The starting design is a 74-residue helical minibinder, modelled against a DUF4085 domain-containing protein from Ruminiclostridium cellobioparum. Every structure and every effect on binding described here is a computed prediction, with nothing measured.

The target: MKYFTKKLWADIQNEKKYEETRDLWDNAVSEYHKQFEGLKSRLPVDVYEIYKQYSLHDSRIVSLEAVNYSPIKRSNKSKRSNKSICVTLKISIDDNILIFEYKNVTDINFKYSVENQKFEDINDNLGYIGYDELTEKNKNYLMHEFLLSTGNTIEIIFKNVKVFLG

The starting binder: HRRLTAEGFGEILQTVLVKHVRRAKAERRRDPAIRALSERAFRRRVKERRGLNRLPYETGQRLLNEAFRRVEAE

Modelled complex:
């Protein structure tokens, strides 16, 4: 997380720090949105519009699956069966399942620890999504980062993403 | 899998936001500190503490106002 960091999120929720943190938060919003608008040509139009106008806050992680298609996929045109890792992330939003399909994945980072359980619902080790960020990794790759209410994180570096309703 | 449009996704999130507004109103009735807030301050609290404060101001306000309107129409 580059804008909505763990520290900034904790500080904005602390009554003693709220007033001194408010301007930092507003700057993070401005800077994130500025960089996000620069991603318009690199995202499917529906994904761009969803993230421009909405937040995944309070959604819940259902599953994270990585599949290596290299030993399975075959075609006469081997480039189409090229051996990229595909990641599927399922998120519960009310009674609906949102499905992110990431292709050409170079990095999958899932930091999970029960020691980060500072919330009352200890039976929900993933909690809810606090914030997520879509950012540029480099000219060819994007990064999607998630900060969960339990302090756990997910980071996916990819070339292409699609979003479906399950 | 079904294709997801920005409009369809927006309705899903609006439903979630309506639930949060409903819950926040119930909390306000039970908490003297929240009850003491002006309506504007209460609505800002709902917006900021539920993650809409990540959005540009006008976008966040539009979503928030629609959620309050829907709850009040109940």
């Amino acid at each position: 997380m580059k804008y909505f960091t763990k520290k900034l999120w904790a500080d904005i929720q602390n009554e003693k720090k709220y007033e001194e943190t408010r301007d930092l938060w507003d700057n993070a919003v401005s800077e994130y949105h500025k960089q996000f608008e620069g991603l318009k040509s690199r995202l499917p139009v529906d994904v761009y519009e969803i993230y421009k106008q909405y937040s995944l806050h309070d959604s819940r992680i259902v599953s994270l699956e990585a599949v290596n298609y290299s030993p399975i996929k075959r075609s006469n045109k081997s480039k189409r069966s090229n051996k990229s890792i595909c990641v599927t992330l399922k998120i519960s939003i009310d009674d609906n399942i949102l499905i992110f399909e990431y292709k050409n994945v170079t990095d999958i980072n899932f930091k999970y620890s029960v020691e980060n359980q500072k919330f009352e619902d200890i039976n929900d080790n993933l909690g809810y999504i606090g914030y997520d960020e879509l950012t540029e990794k480099n000219k060819n790759y994007l990064m999607h980062e998630f900060l969960l209410s339990t302090g756990n994180t997910i980071e996916i570096i990819f070339k292409n993403v699609k979003v479906f309703l399950g | 899998h079904r294709r997801l449009t920005a409009e369809g996704f927006g309705e899903i999130l609006q439903t979630v936001l309506v639930k949060h507004v409903r819950r926040a109103k119930a909390e306000r009735r039970r908490d003297p500190a929240i009850r003491a807030l002006s309506e504007r301050a209460f609505r800002r609290r709902v917006k900021e503490r539920r993650g809409l404060n990540r959005l540009p101001y006008e976008t966040g306000q539009r979503l928030l106002n629609e959620a309050f309107r829907r709850v009040e129409a109940e």

The binder's opening loop lies along the target's C-terminal strand. Its first helix sets Phe9 among the target's Ile50, Tyr54, Leu56, Ile93 and Leu98, while a later loop, binder residues 53 to 56, reaches the target's Trp25, His33 and Tyr131. Each variant is compared with the baseline, the best design up to that point.

We begin with L13P, in the first helix, where leucine rests against the target's Tyr54 and Ile93. The variant underperforms badly in silico. It has no reliable pose, probably because proline, lacking a backbone NH, disrupts the helix.

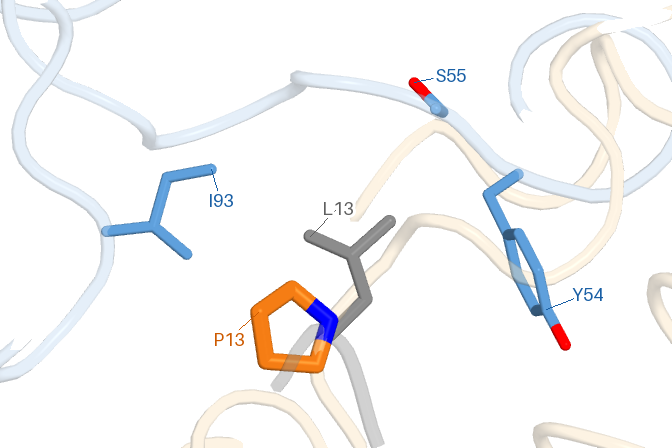
L13P overlaid on the baseline pose near the target's Tyr54 and Ile93, with the old side chain gray, the new one orange and target residues blue. Each close-up shows one of several predicted models, with close polar atoms joined by dashes; some don't hold up in repeat predictions, and the text doesn't count them.

R50N changes a third-helix arginine that only grazes the target's His57 and Asp58. This variant outperforms the starting design in silico and becomes the baseline. Asn50 merely brushes His57, and binder Lys19 stops packing against the target's Asp94, so the contacts leave the gain unexplained.

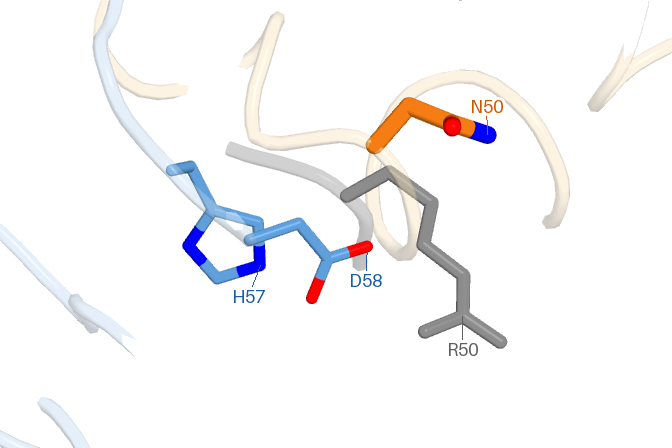
R50N beside the target's His57 and Asp58.

R2Q sits in the opening loop, where arginine makes a backbone-to-backbone hydrogen bond with the target's Leu165. In silico it is level with the baseline, which stays. Glutamine keeps the bond, as we would expect when the side chain takes no part.

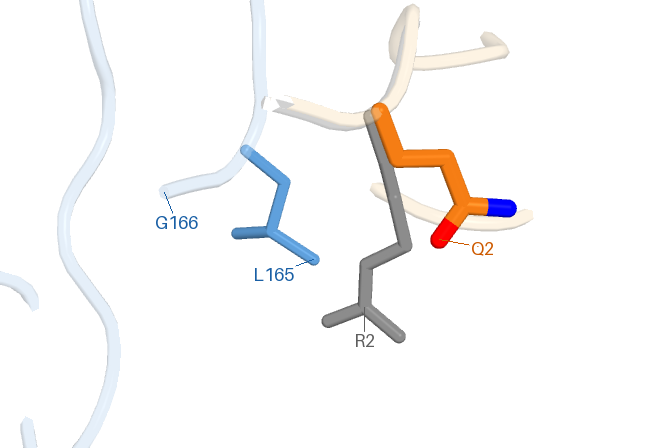
R2Q beside the target's Leu165 and Gly166.

Next door, H1M replaces a histidine lying against the target's Ile99 and Phe164. Again the computed result is about even, and the substitution is set aside. Methionine covers the same residues, suggesting that either side chain serves.

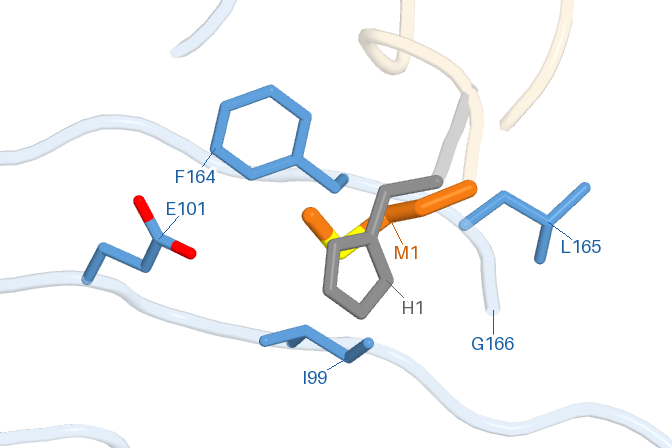
H1M near the target's Ile99 and Phe164.

Now take F9M, I12E and L55K together. Phe9 fills the hydrophobic pocket, Ile12 touches the target's Asn96 and Leu165, and Leu55 leans on its Gln53 and Tyr54. The combination underperforms by a wide margin in silico, with no dependable pose. Losing a ring and putting charges at packing positions could each hurt, but we cannot separate them.

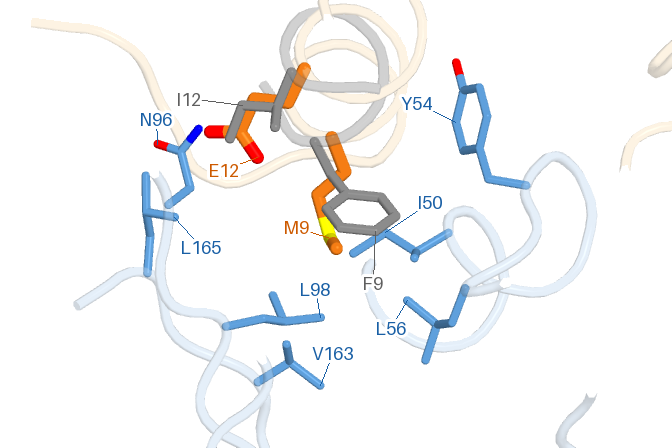
F9M and I12E overlaid on the baseline pose, near the target's Ile50, Tyr54, Asn96 and Leu165.

L55F alone changes that loop leucine beside the target's Gln53 and Tyr54. In silico, it severely underperforms. No convincing pose emerges although the side chain stays hydrophobic, so leucine's particular shape may matter.

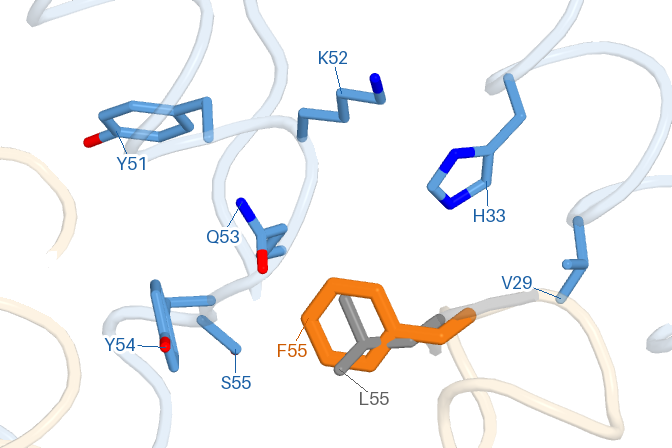
L55F near the target's His33, Gln53 and Tyr54.

T5Q alters a loop threonine in faint contact with the target's Asp46 and Ile50. The variant underperforms in silico, and its placement becomes uncertain. Such faint contacts hardly explain this; perhaps threonine caps the first helix, which begins just after it.

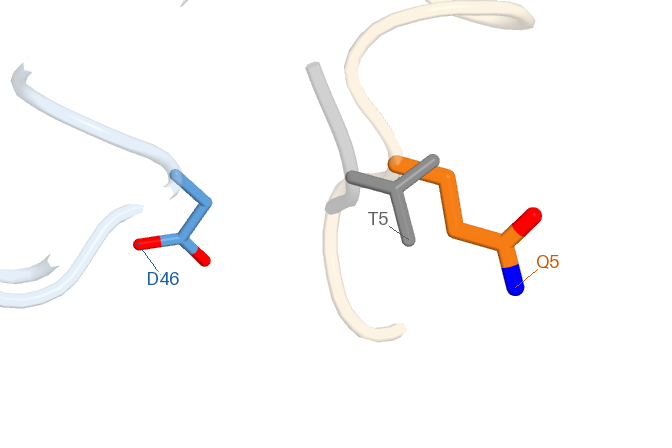
T5Q beside the target's Asp46.

In the fourth helix, R62F replaces an arginine that just reaches the target's Gln53. This one also underperforms the baseline in silico. Phenylalanine finds no stable partner, and may simply leave a hydrophobic ring exposed to water.

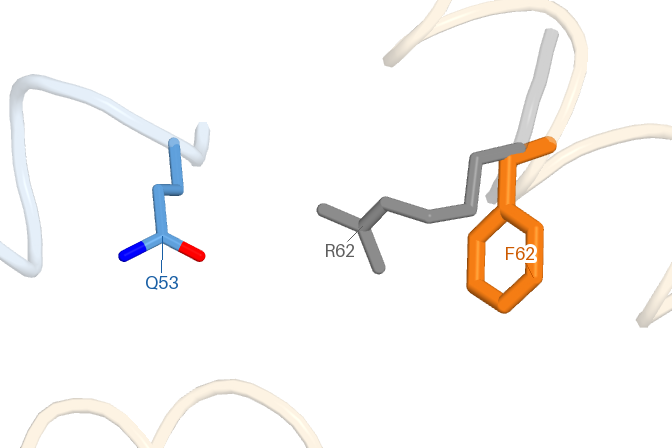
R62F near the target's Gln53.

Consider L4V, F9P and K19I. Leu4 nestles among the target's Ile50, Leu98, Val163 and Phe164, Phe9 occupies the pocket, and Lys19 forms salt bridges with the target's Asp94 and Asp95. The trio underperforms heavily in silico and yields no trustworthy pose. Proline in the helix is an obvious suspect, though the shorter valine and lost charge could contribute.

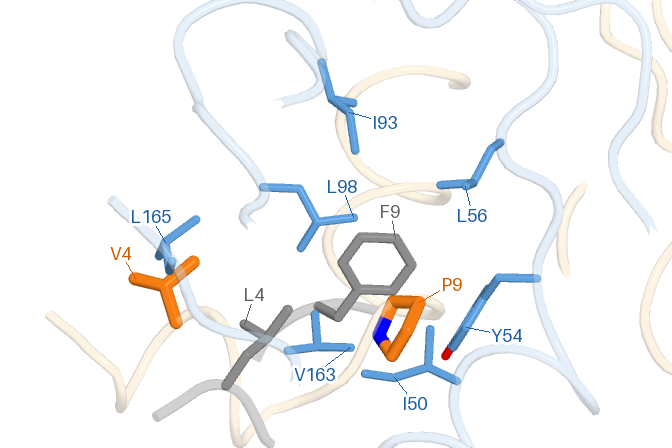
L4V and F9P overlaid on the baseline pose, near the target's Ile50, Tyr54, Leu98 and Val163.

Another variant combines L13Y, K19L and N53G. Leu13 touches the target's Tyr54 and Ile93, Lys19 pairs with its aspartates, and Asn53 lies against its Trp25, with a backbone hydrogen bond. In silico the variant underperforms drastically. The pose is unresolved; lost salt bridges or a loop loosened by glycine might be responsible.

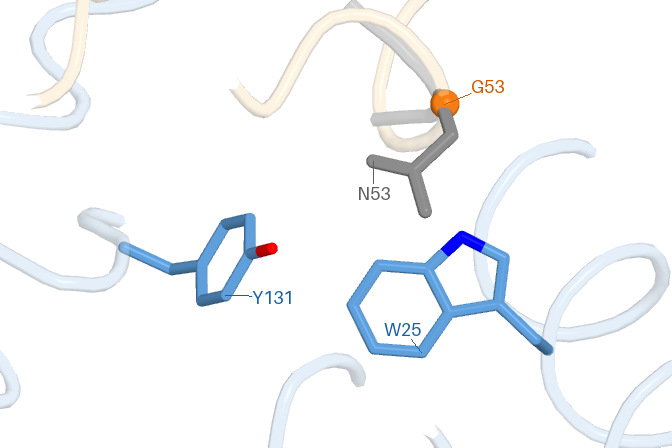
N53G overlaid on the baseline pose, near the target's Trp25 and Tyr131.

R54Q changes a loop arginine that packs against the target's Phe4 and Tyr131 and hydrogen-bonds to His33. It outperforms the baseline in silico and is carried forward. Glutamine retains the packing and the backbone bond to His33, and trades the side-chain bond there for bonds to the target's Ser55 and Asp132 backbone. A shorter, neutral amide seems to suit this polar recess.

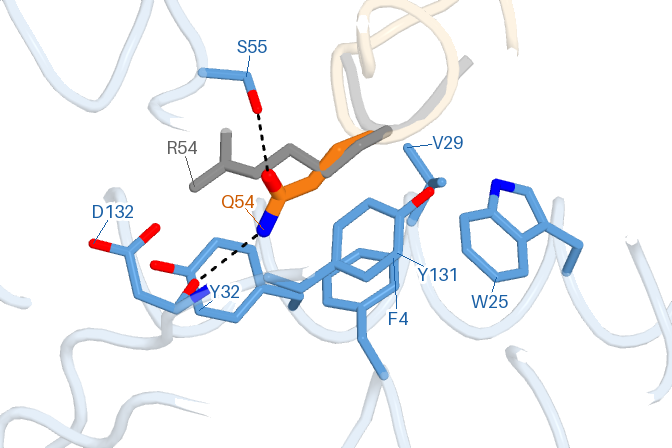
R54Q among the target's Phe4, Ser55, Tyr131 and Asp132.

Next come L13Y, H20K and E48Q. In this baseline Leu13 touches the target's Tyr54, His20 has no consistent partner, and Glu48, in the third helix, packs against and hydrogen-bonds to the target's Tyr18. Together they outperform in silico, and all three are kept. Tyr13 stays on Tyr54, Gln48 only skims Tyr18, and Lys20 gains a salt bridge to the target's Asp58. That charge pair is a plausible cause, though not isolated. Since Tyr13 is tolerated here, its earlier companions, K19L and N53G, look more suspect.

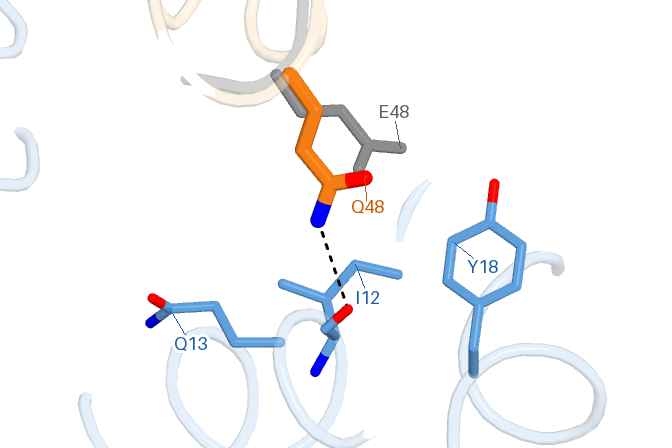
E48Q near the target's Ile12, Gln13 and Tyr18.

We turn to K20Y, G51Y and L55W. Lys20 holds that salt bridge, Gly51 in the loop sits lightly by the target's Ser55 and His57, and Leu55 contacts its Gln53 and Tyr54. The set underperforms in silico. Tyr51 reaches the target's Tyr18 and Trp55 keeps Tyr54, but the salt bridge disappears, as does binder Asn53's hold on Trp25. The added rings may displace the loop.

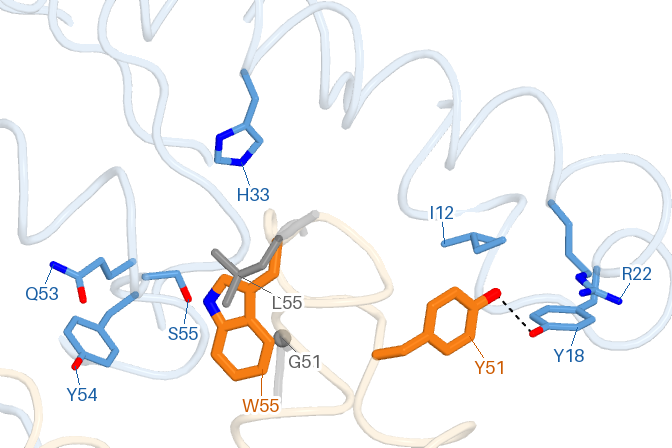
L55W and G51Y near the target's Tyr18, Gln53 and Tyr54.

F9L and G51S change the pocket phenylalanine and that same glycine by the target's Ser55 and His57. In silico the pair underperforms by a long way. Ser51 hydrogen-bonds to the target's Arg22, but Leu9 touches only Ile50 and Tyr54, and several backbone bonds elsewhere vanish. An underfilled pocket is the likely problem, although serine may also disturb the loop.

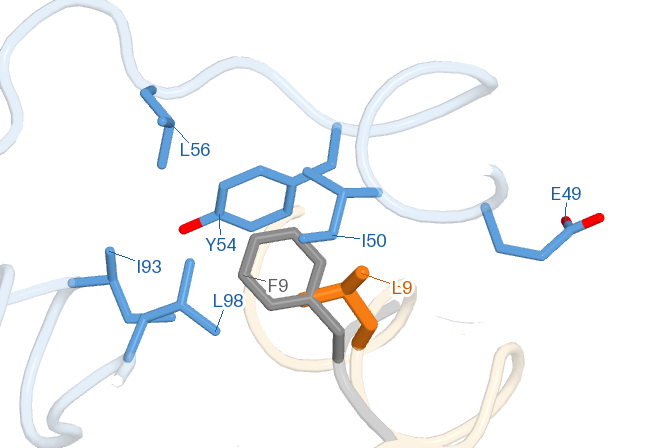
F9L among the target's Ile50, Tyr54, Leu56, Ile93 and Leu98.

R3P and F9Y replace an opening-loop arginine resting on the target's Phe164 and, again, the pocket phenylalanine. This pair outperforms in silico, giving us a new baseline. Pro3 stays on Phe164, while Tyr9 preserves the pocket contacts and adds a hydrogen bond to the backbone of the target's Ser55. The hydroxyl may anchor the ring and proline may stiffen the loop; either could supply the gain.

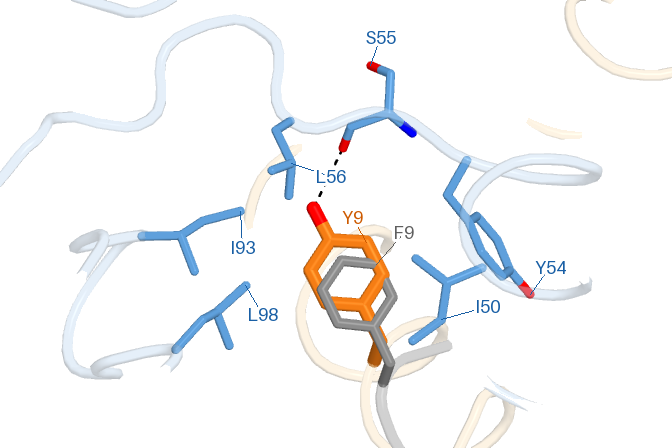
F9Y among the target's Ile50, Tyr54, Ser55 and Leu56.

Y9F with L55R removes that hydroxyl, bonded to the target's Ser55, and replaces the leucine against its Gln53 and Tyr54. The result underperforms sharply in silico. Phe9 still fills the pocket, without the bond. Arg55 hydrogen-bonds to the target's Tyr54 backbone and Ser55, while binder Gln54 loses its hold on Ser55. Phenylalanine served earlier baselines, so arginine disturbing the loop seems the likelier cause.

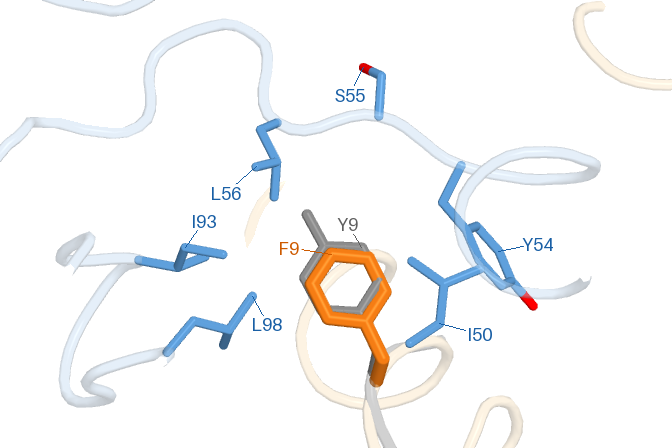
Y9F among the target's Ile50, Tyr54, Ser55 and Leu56.

R49K and P56I change a third-helix arginine with a backbone hydrogen bond to the target's His57, and a loop proline against its His33. The variant underperforms in silico. Lys49 lacks that bond, and although Ile56 still meets His33, binder Leu55 slips off the target's Gln53. The lost bond or a more flexible loop could account for it.

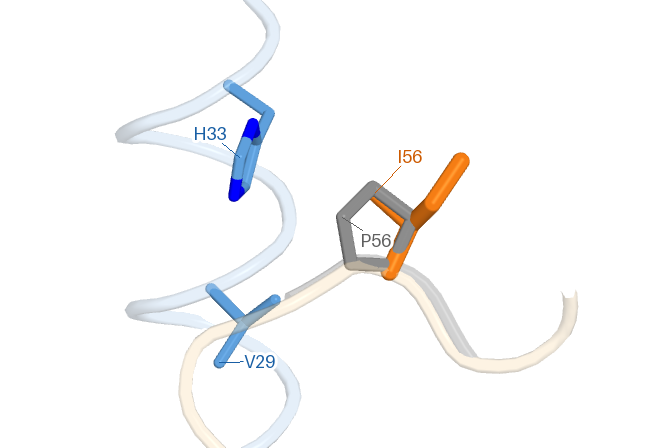
P56I beside the target's Val29 and His33.

The best design overall carries R3P, F9Y, L13Y, H20K, E48Q, R50N and R54Q. It far outperforms the start in silico, with a confidently predicted interface.

Its sequence: HRPLTAEGYGEIYQTVLVKKVRRAKAERRRDPAIRALSERAFRRRVKQRNGLNQLPYETGQRLLNEAFRRVEAE

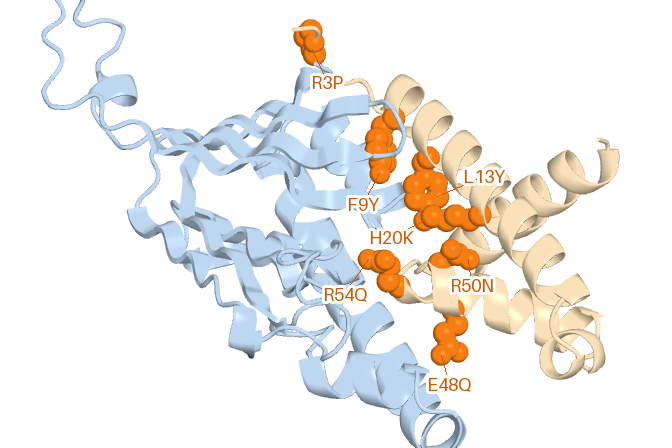
The final complex, with the target pale blue, the binder pale orange and side chains that differ from the start as orange spheres.

So what does this target want? The predictions favor an aromatic ring at binder position 9, with tyrosine both filling the pocket and reaching the target's Ser55 backbone. Around it, they favor hydrophobic packing from binder Leu4, Ile12 and Tyr13, and an opening loop whose backbone pairs with the target's last strand; positions 1 and 2 tolerate some change. The best model places lysines at 19 and 20, opposite the target's Asp94 and Asp58.

In the later binder loop, the predictions favor Asn53 against the target's Trp25, a neutral glutamine at 54, leucine at 55 and proline at 56. They argue against proline in the first helix, smaller side chains at 9, and aromatic or charged replacements at 55, though much of that evidence comes from combined substitutions. They also favor keeping binder Thr5 and Arg62, a reminder that a residue with little contact can still matter.